The site on this energy transducer TonB from Leeuwenhoekiella posed a mixed chemical problem: valines and phenylalanines sat beside lysine-bearing loops and a stretch of exposed backbone. A nanobody had to cover a greasy surface while accommodating charges and hydrogen-bonding groups close by. All structures and binding effects here came from computation, and none was measured in an experiment.

Target: MKKLFVIALLIFFGNTYAQEGITVSGNALSIREIPPVWPGCSGSEAEKKACFKKQLVNHVVTNFRFPEGYKKGTVKEPVIVDFVINEEGKPQILGVKGGTKPLQEEAKRNIMAIPQMTPGQAGGKPRAIKYSMPFTF

Starting nanobody: QVKLEESGGGLVQAGGSLRLSCAASGSIFSGAIMGWFRQAPGKEREFVADINSKTGNTYYADSVKGRFTIYRDNYKNTVYLQMNSLKPEDTAVYYCNAHYRIGGQEYWGQGTQVTVSS

Backbone model:
């Protein structure tokens, strides 16, 4: 018995990560994934997720620096950084595209400055969690 | 829903001053970058100035440095552009803009006309 309840519950889980333009990769619906925990975040799993989101946004906003000589308003194409928070809780770049090379380098520098976290988990084991993040200028 | 409402435009003589205001409604200010673009007839929209709502850092286009000052009032969710020593070349529709560094969300006001006569 069964079976239809599980399917119905899966329908209720919308894409909770789209608001920030951040895409979480992984099979969260089949195996309960626990996302990385940003230093200083605490509380319930929901509170830690909200704290992570807030801290990531704050990190990017406060640490971003335009390349020397950059003229604002001249590059409309976003830079997309694909990265992981690895099994040690550290950021690691998977790829970058869009924008200009100087802006790509700054976006990568910004991501690599993310502090080490408690790594994500799936099935009780540390797992790398993938992110795709657009930077706009 | 975020809405931006500009005010303060008008007609002014060269050498004069105006202050533009952009009031934001909705949950915009945490982490937003707010500022101004302008578009003269027959020209492309160009950046004027912005302010990072989290750090207070400001950035200006070269053409307005020393003449324009951008600042914000976090209590009123409002960004101001003080425009001094206005020139006929500053004549344009001025648009308020808000965006976040990540996520690609961007909001525009309807624009306010600034006309500087010689």
């Amino acid at each position: 018995m069964k079976k239809l309840f599980v399917i119905a519950l899966l329908i209720f889980f919308g894409n909770t990560y789209a608001q920030e333009g951040i895409t979480v990769s992984g099979n969260a619906l089949s195996i309960r994934e626990i996302p990385p925990v940003w230093p200083g975040c605490s509380g319930s799993e929901a509170e830690k997720k909200a704290c992570f989101k807030k801290q990531l946004v704050n990190h990017v906003v406060t640490n971003f620096r335009f390349p020397e000589g950059y003229k604002k308003g001249t590059v409309k194409e976003p830079v997309i950084v694909d990265f992981v928070i690895n099994e040690e809780g550290k950021p690691q770049i998977l790829g970058v595209k869009g924008g200009t090379k100087p802006l790509q380098e700054e976006a990568k520098r910004n991501i690599m400055a993310i502090p080490q976290m408690t790594p994500g988990q799936a099935g009780g084991k540390p797992r790398a969690i993938k992110y795709s993040m657009p930077f706009t200028f | 829903q975020v809405k931006l409402e500009e005010s303060g435009g008008g007609l002014v003589q060269a050498g004069g001053s105006l202050r533009l205001s952009c009031a934001a409604s909705g949950s915009i200010f945490s982490g937003a970058i707010m500022g101004w673009f302008r578009q003269a007839p027959g020209k492309e929209r160009e950046f004027v100035a912005d302010i990072n709502s989290k750090t207070g850092n400001t950035y200006y286009a070269d053409s307005v440095k020393g003449r324009f000052t951008i600042y914000r009032d976090n209590y009123k969710n409002t960004v101001y552009l003080q425009m001094n020593s206005l020139k006929p070349e500053d004549t344009a529709v001025y648009y308020c803009n808000a965006h976040y560094r990540i996520g690609g969300q961007e909001y525009w006001g309807q624009g306010t006309q600034v006309t500087v006569s010689s």

Numbering runs sequentially along each chain, without an antibody scheme. Every edit was on the binder, and each mutant was built from and compared with the current lead, initially this starting sequence.

The first mutant combined Y59N in CDR2 with G103A in CDR3. Y59 had rested against target K72 and hydrogen-bonded to the backbone of target Y70, while G103 paired backbone to backbone with target P134. Computed binding went down sharply, and no reliable pose emerged. A methyl group may have crowded the backbone pairing, but either edit could have been responsible.

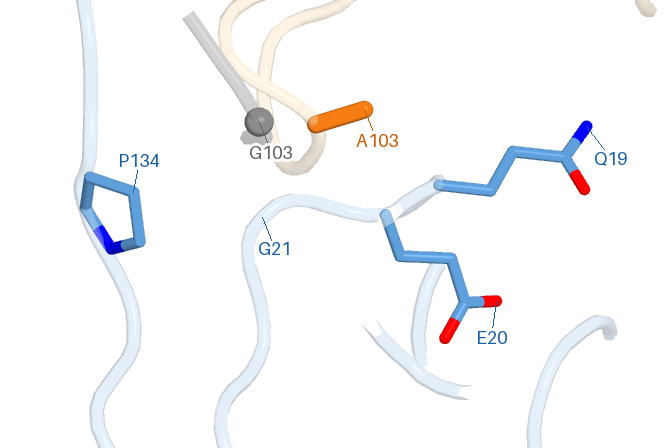
G103A overlaid on the earlier pose near target Q19, E20, G21 and P134, with the old side chain gray, the new one orange and target residues blue. Only one of the repeated predictions is pictured each time, with dashes for its possible hydrogen bonds; the discussion ignores those that don't recur across predictions.

R101K altered a CDR3 arginine that lay across target V60, F64 and F66, hydrogen-bonded with target T136, and sat near the like charge of target K72. It was predicted to be highly damaging, leaving no dependable pose. Lysine kept the charge, so arginine's flat guanidinium group probably offered something more, such as a face to lay against aromatic rings.

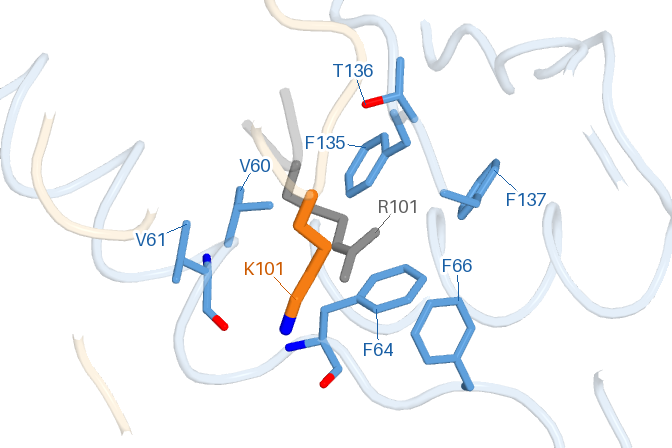
R101K overlaid on the earlier pose beside target V60, F64, F66 and T136.

Next, R101L replaced the same arginine, together with K54T in CDR2, where the lysine had touched target V61 and T62. This mutant came out ahead in the prediction and became the current lead. L101 kept V60, F64 and the backbone pairing with T136, T54 touched only V61, and binder D50 stopped packing against target K72. Leucine plausibly suited the nonpolar patch, and both edits removed positive charge facing a lysine-rich target, but their contributions could not be separated.

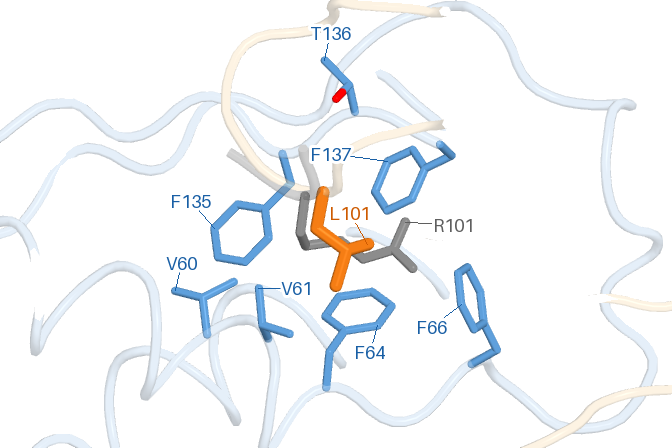
R101L with target V60, F64, F66 and T136.

T54L enlarged the threonine that touched target V61. The edit was predicted to be neutral and was not kept. Leucine reached target T62 as well, and binder D50 packed on target K72 again, so these extra contacts apparently added little.

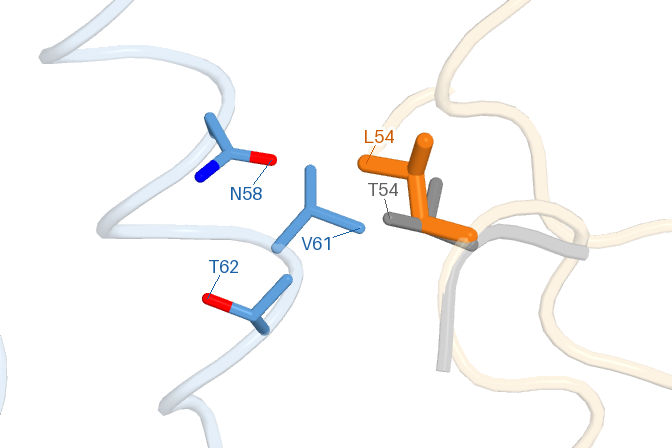
T54L with target N58, V61 and T62.

D50W replaced the CDR2 aspartate that formed a salt bridge with target K72. Computed binding fell steeply, and the complex could not be placed with confidence. Losing the charge partner, forcing in a bulky indole, or both could explain this.

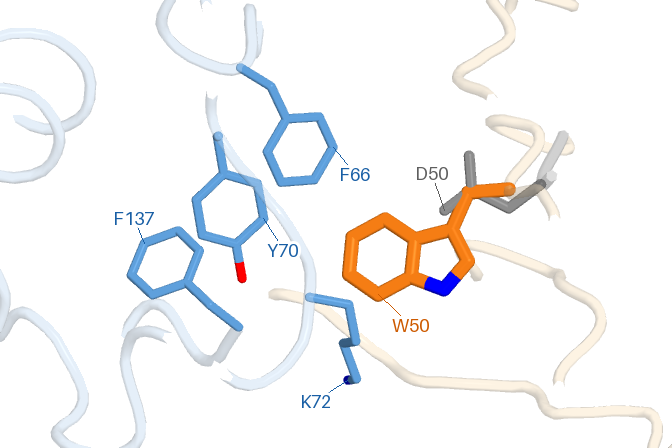
D50W with target F66, Y70, K72 and F137.

N52T, also in CDR2, changed an asparagine that hydrogen-bonded to the backbone of target V61. It was predicted to be strongly deleterious, with no credible pose. The shorter, branched threonine may have missed that bond or disturbed the loop's shape.

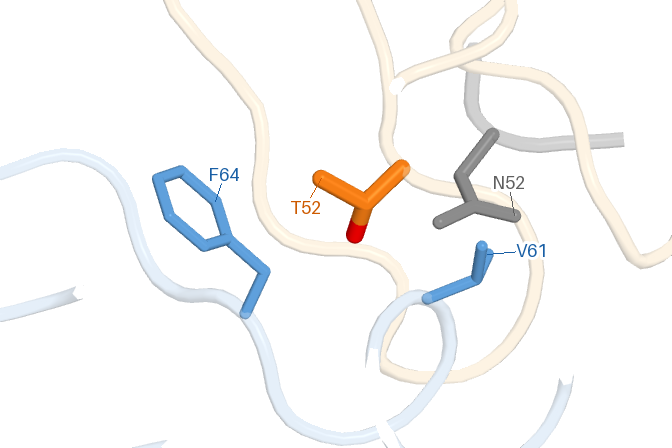
N52T with target V61 and F64.

L101R was then paired with Q105E in CDR3. L101 had covered target V60 and F64 and paired with the T136 backbone, while Q105 had no persistent contact in this lead. The mutant came out behind in the prediction. Arginine recovered its original contacts, including the close approach to target K72, and E105 found no partner. Binder N52 lost its bond to target V61, and binder H99 left target F137. Those losses or the charge repulsion may have mattered, but neither edit could be blamed alone.

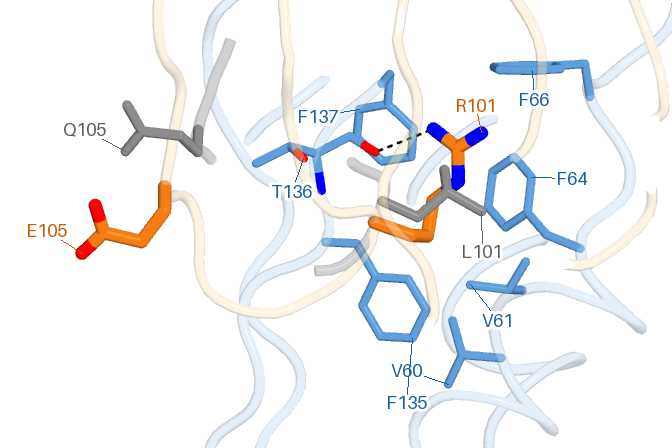
L101R, from the mutant also carrying Q105E, with target V60, F64, F66 and T136.

Y59F removed the hydroxyl from a tyrosine that now leaned on target F66 and K72. It was predicted to be tolerated, with essentially no change, and the current lead stayed. Phenylalanine made the same contacts, suggesting that the hydroxyl was dispensable.

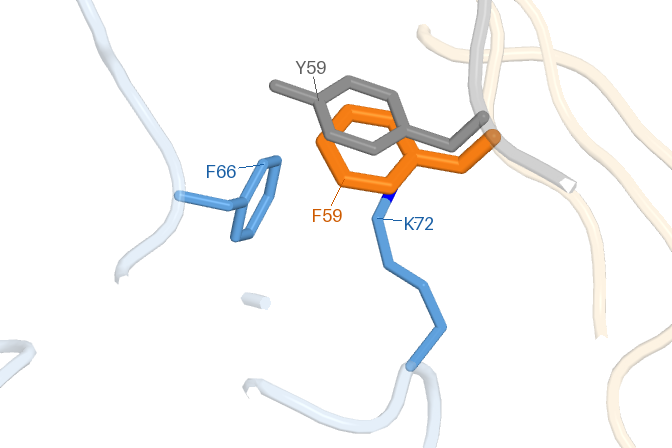
Y59F with target F66 and K72.

L101N put a polar amide in place of the leucine lying on target V60 and F64. This was predicted to weaken binding severely, and no convincing pose was found. Asparagine is close to leucine in size but was probably a poor cover for a greasy surface.

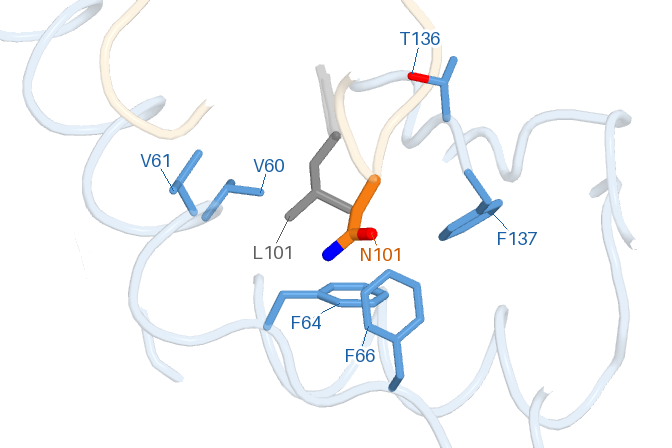
L101N overlaid on the earlier pose beside target V60, F64, F66 and T136.

Y59D exchanged the ring resting on target F66 and K72 for a short acid. Computed binding went up, and this mutant became the current lead. D59 formed a salt bridge with K72, which now had both D50 and D59 as partners. Since either aromatic ring had performed about equally, pairing with the lysine's charge seemed more valuable than packing against it.

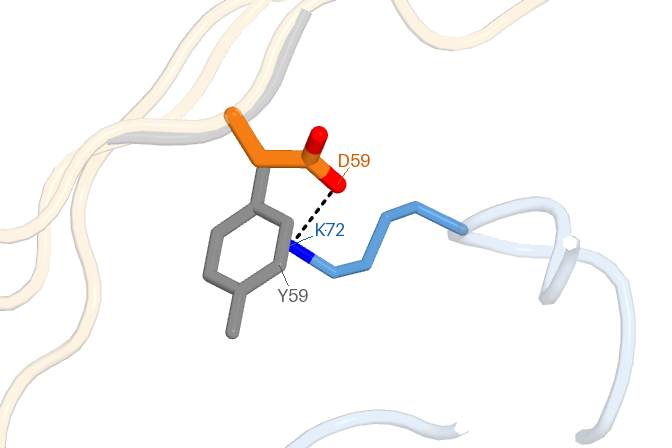
Y59D with target K72, the old binder overlaid on the new pose.

L101K again replaced the leucine on target V60 and F64. It came out far behind in the prediction and gave no trustworthy pose. As with R101K, a flexible chain ending in a compact charge appeared ill suited to this patch.

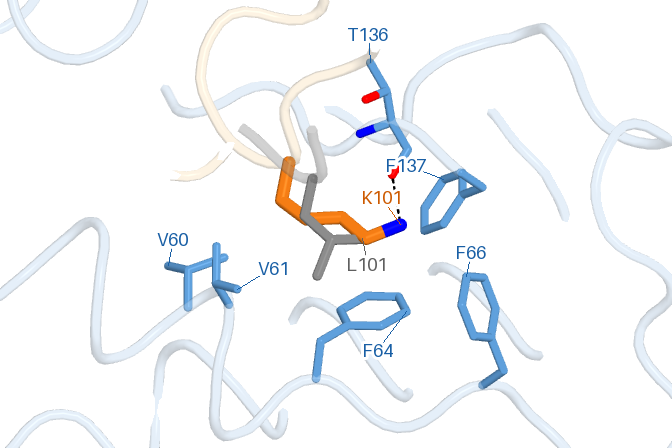
L101K with target V60, F64, F66 and T136.

Another mutant joined L101R, at that same leucine, with E106F, at a CDR3 glutamate that had touched target K2. The pair was predicted to be very damaging. With no reliable pose, there were no new contacts to show which edit was at fault.

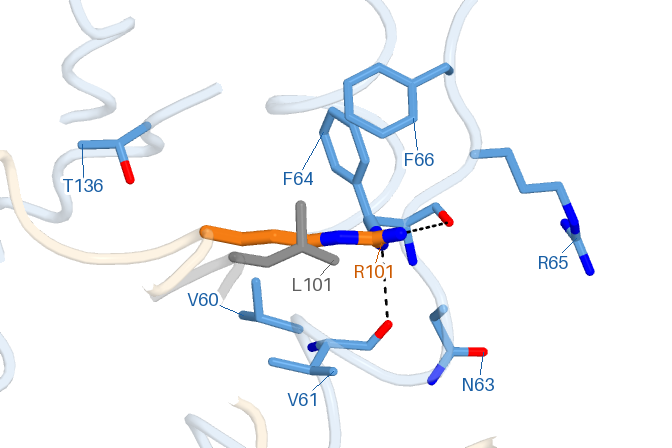
L101R, from the mutant also carrying E106F, with target V60, F64, R65 and F66.

L101R was also made alone, replacing the leucine that touched target V60 and F64 and paired with T136. It was predicted to strengthen binding and became the current lead. The pose shifted: R101 lay on F64 and F66, and both it and binder G103 gained hydrogen bonding to T136. Binder I33, N52 and T55 lost their contacts with target F66, V61 and T62, respectively, so the N52 bond was not needed in this pose.

R101 no longer sat close to target K72, and the added acid at 59 may have made a positive residue easier to accommodate. The comparison also pointed to E106F as the harmful edit in the preceding mutant.

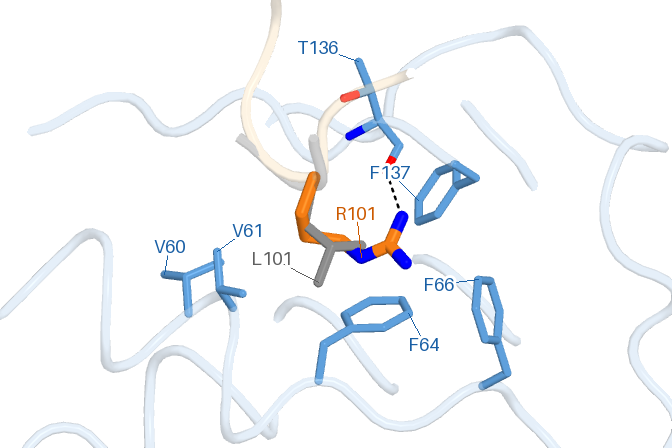
L101R with target V60, F64, F66 and T136.

R101Q replaced the restored arginine, with its hold on target F64, F66 and T136. Computed binding dropped heavily, and no pose was well supported. Like asparagine, glutamine presumably offered neither leucine's nonpolar bulk nor arginine's broad, far-reaching tip.

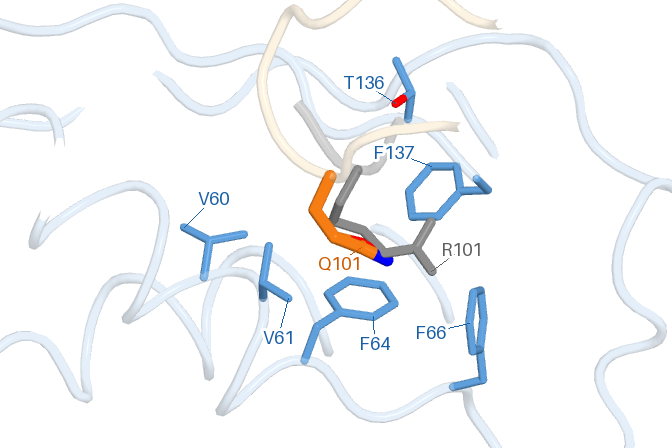
R101Q with target V60, F64, F66 and T136.

F29I in CDR1 was combined with E106Q. F29 had no lasting target contact, whereas E106 now formed a salt bridge with target K76. The mutant was predicted to be markedly deleterious. I29 still made no steady contact, and Q106 rested on target T136 in a shifted pose. Binder T55 and R101 regained target T62 and V60, but binder H99 lost target F137, and binder Y100 and R101 each lost backbone hydrogen bonding to T136. The missing salt bridge was a plausible cause, consistent with E106F, although F29I might have altered the nanobody's own packing.

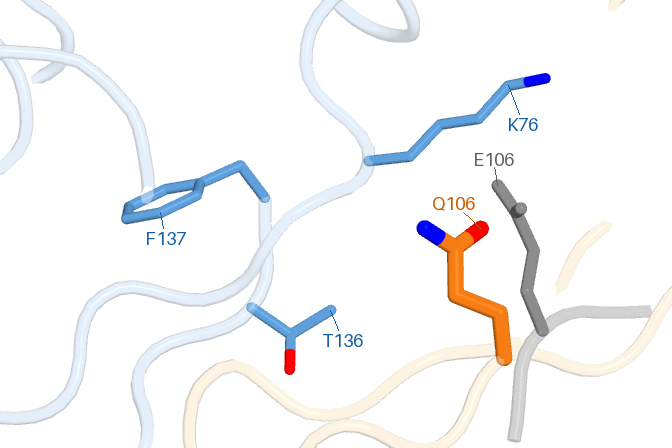
E106Q with target K76, T136 and F137.

The best design overall was the lead obtained with L101R alone. It differed from the start only by K54T and Y59D, since position 101 had returned to arginine. Its predicted binding was far better than the starting nanobody's, with moderate confidence in the modelled interface.

Final nanobody: QVKLEESGGGLVQAGGSLRLSCAASGSIFSGAIMGWFRQAPGKEREFVADINSTTGNTDYADSVKGRFTIYRDNYKNTVYLQMNSLKPEDTAVYYCNAHYRIGGQEYWGQGTQVTVSS

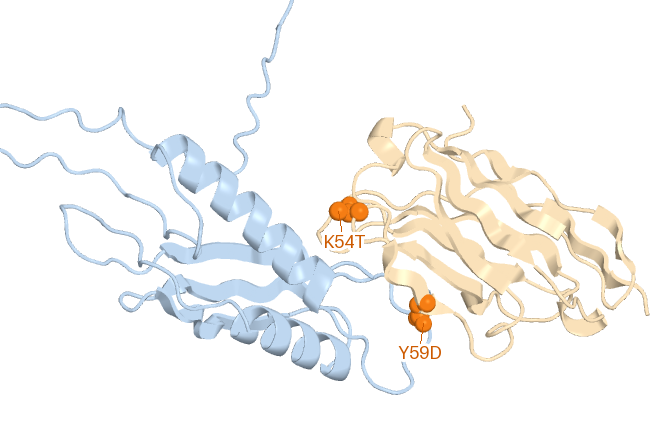
The final complex, with the target pale blue, the binder pale orange and side chains that differ from the start as orange spheres.

The predictions favored acids facing the target's lysines: binder D50 and D59 at K72, which framework F37 and F47 also flanked, and probably binder E106 at K76. They favored a CDR3 whose backbone at 100, 101 and 103 bonded to target P134 and T136, with binder I102 covering target V57, V60 and M133 and binder H99 against target F137, although 99, 100 and 102 were never varied. Position 101 needed arginine or leucine over the patch around target F64, with arginine ahead once D59 was present. Position 54 accepted threonine or leucine about equally.

The edits to avoid, by these predictions, were lysine or an amide at 101, tryptophan at 50, threonine at 52 and phenylalanine at 106. Alanine at 103 and glutamine at 106 remained suspect, as each was tested only alongside another edit.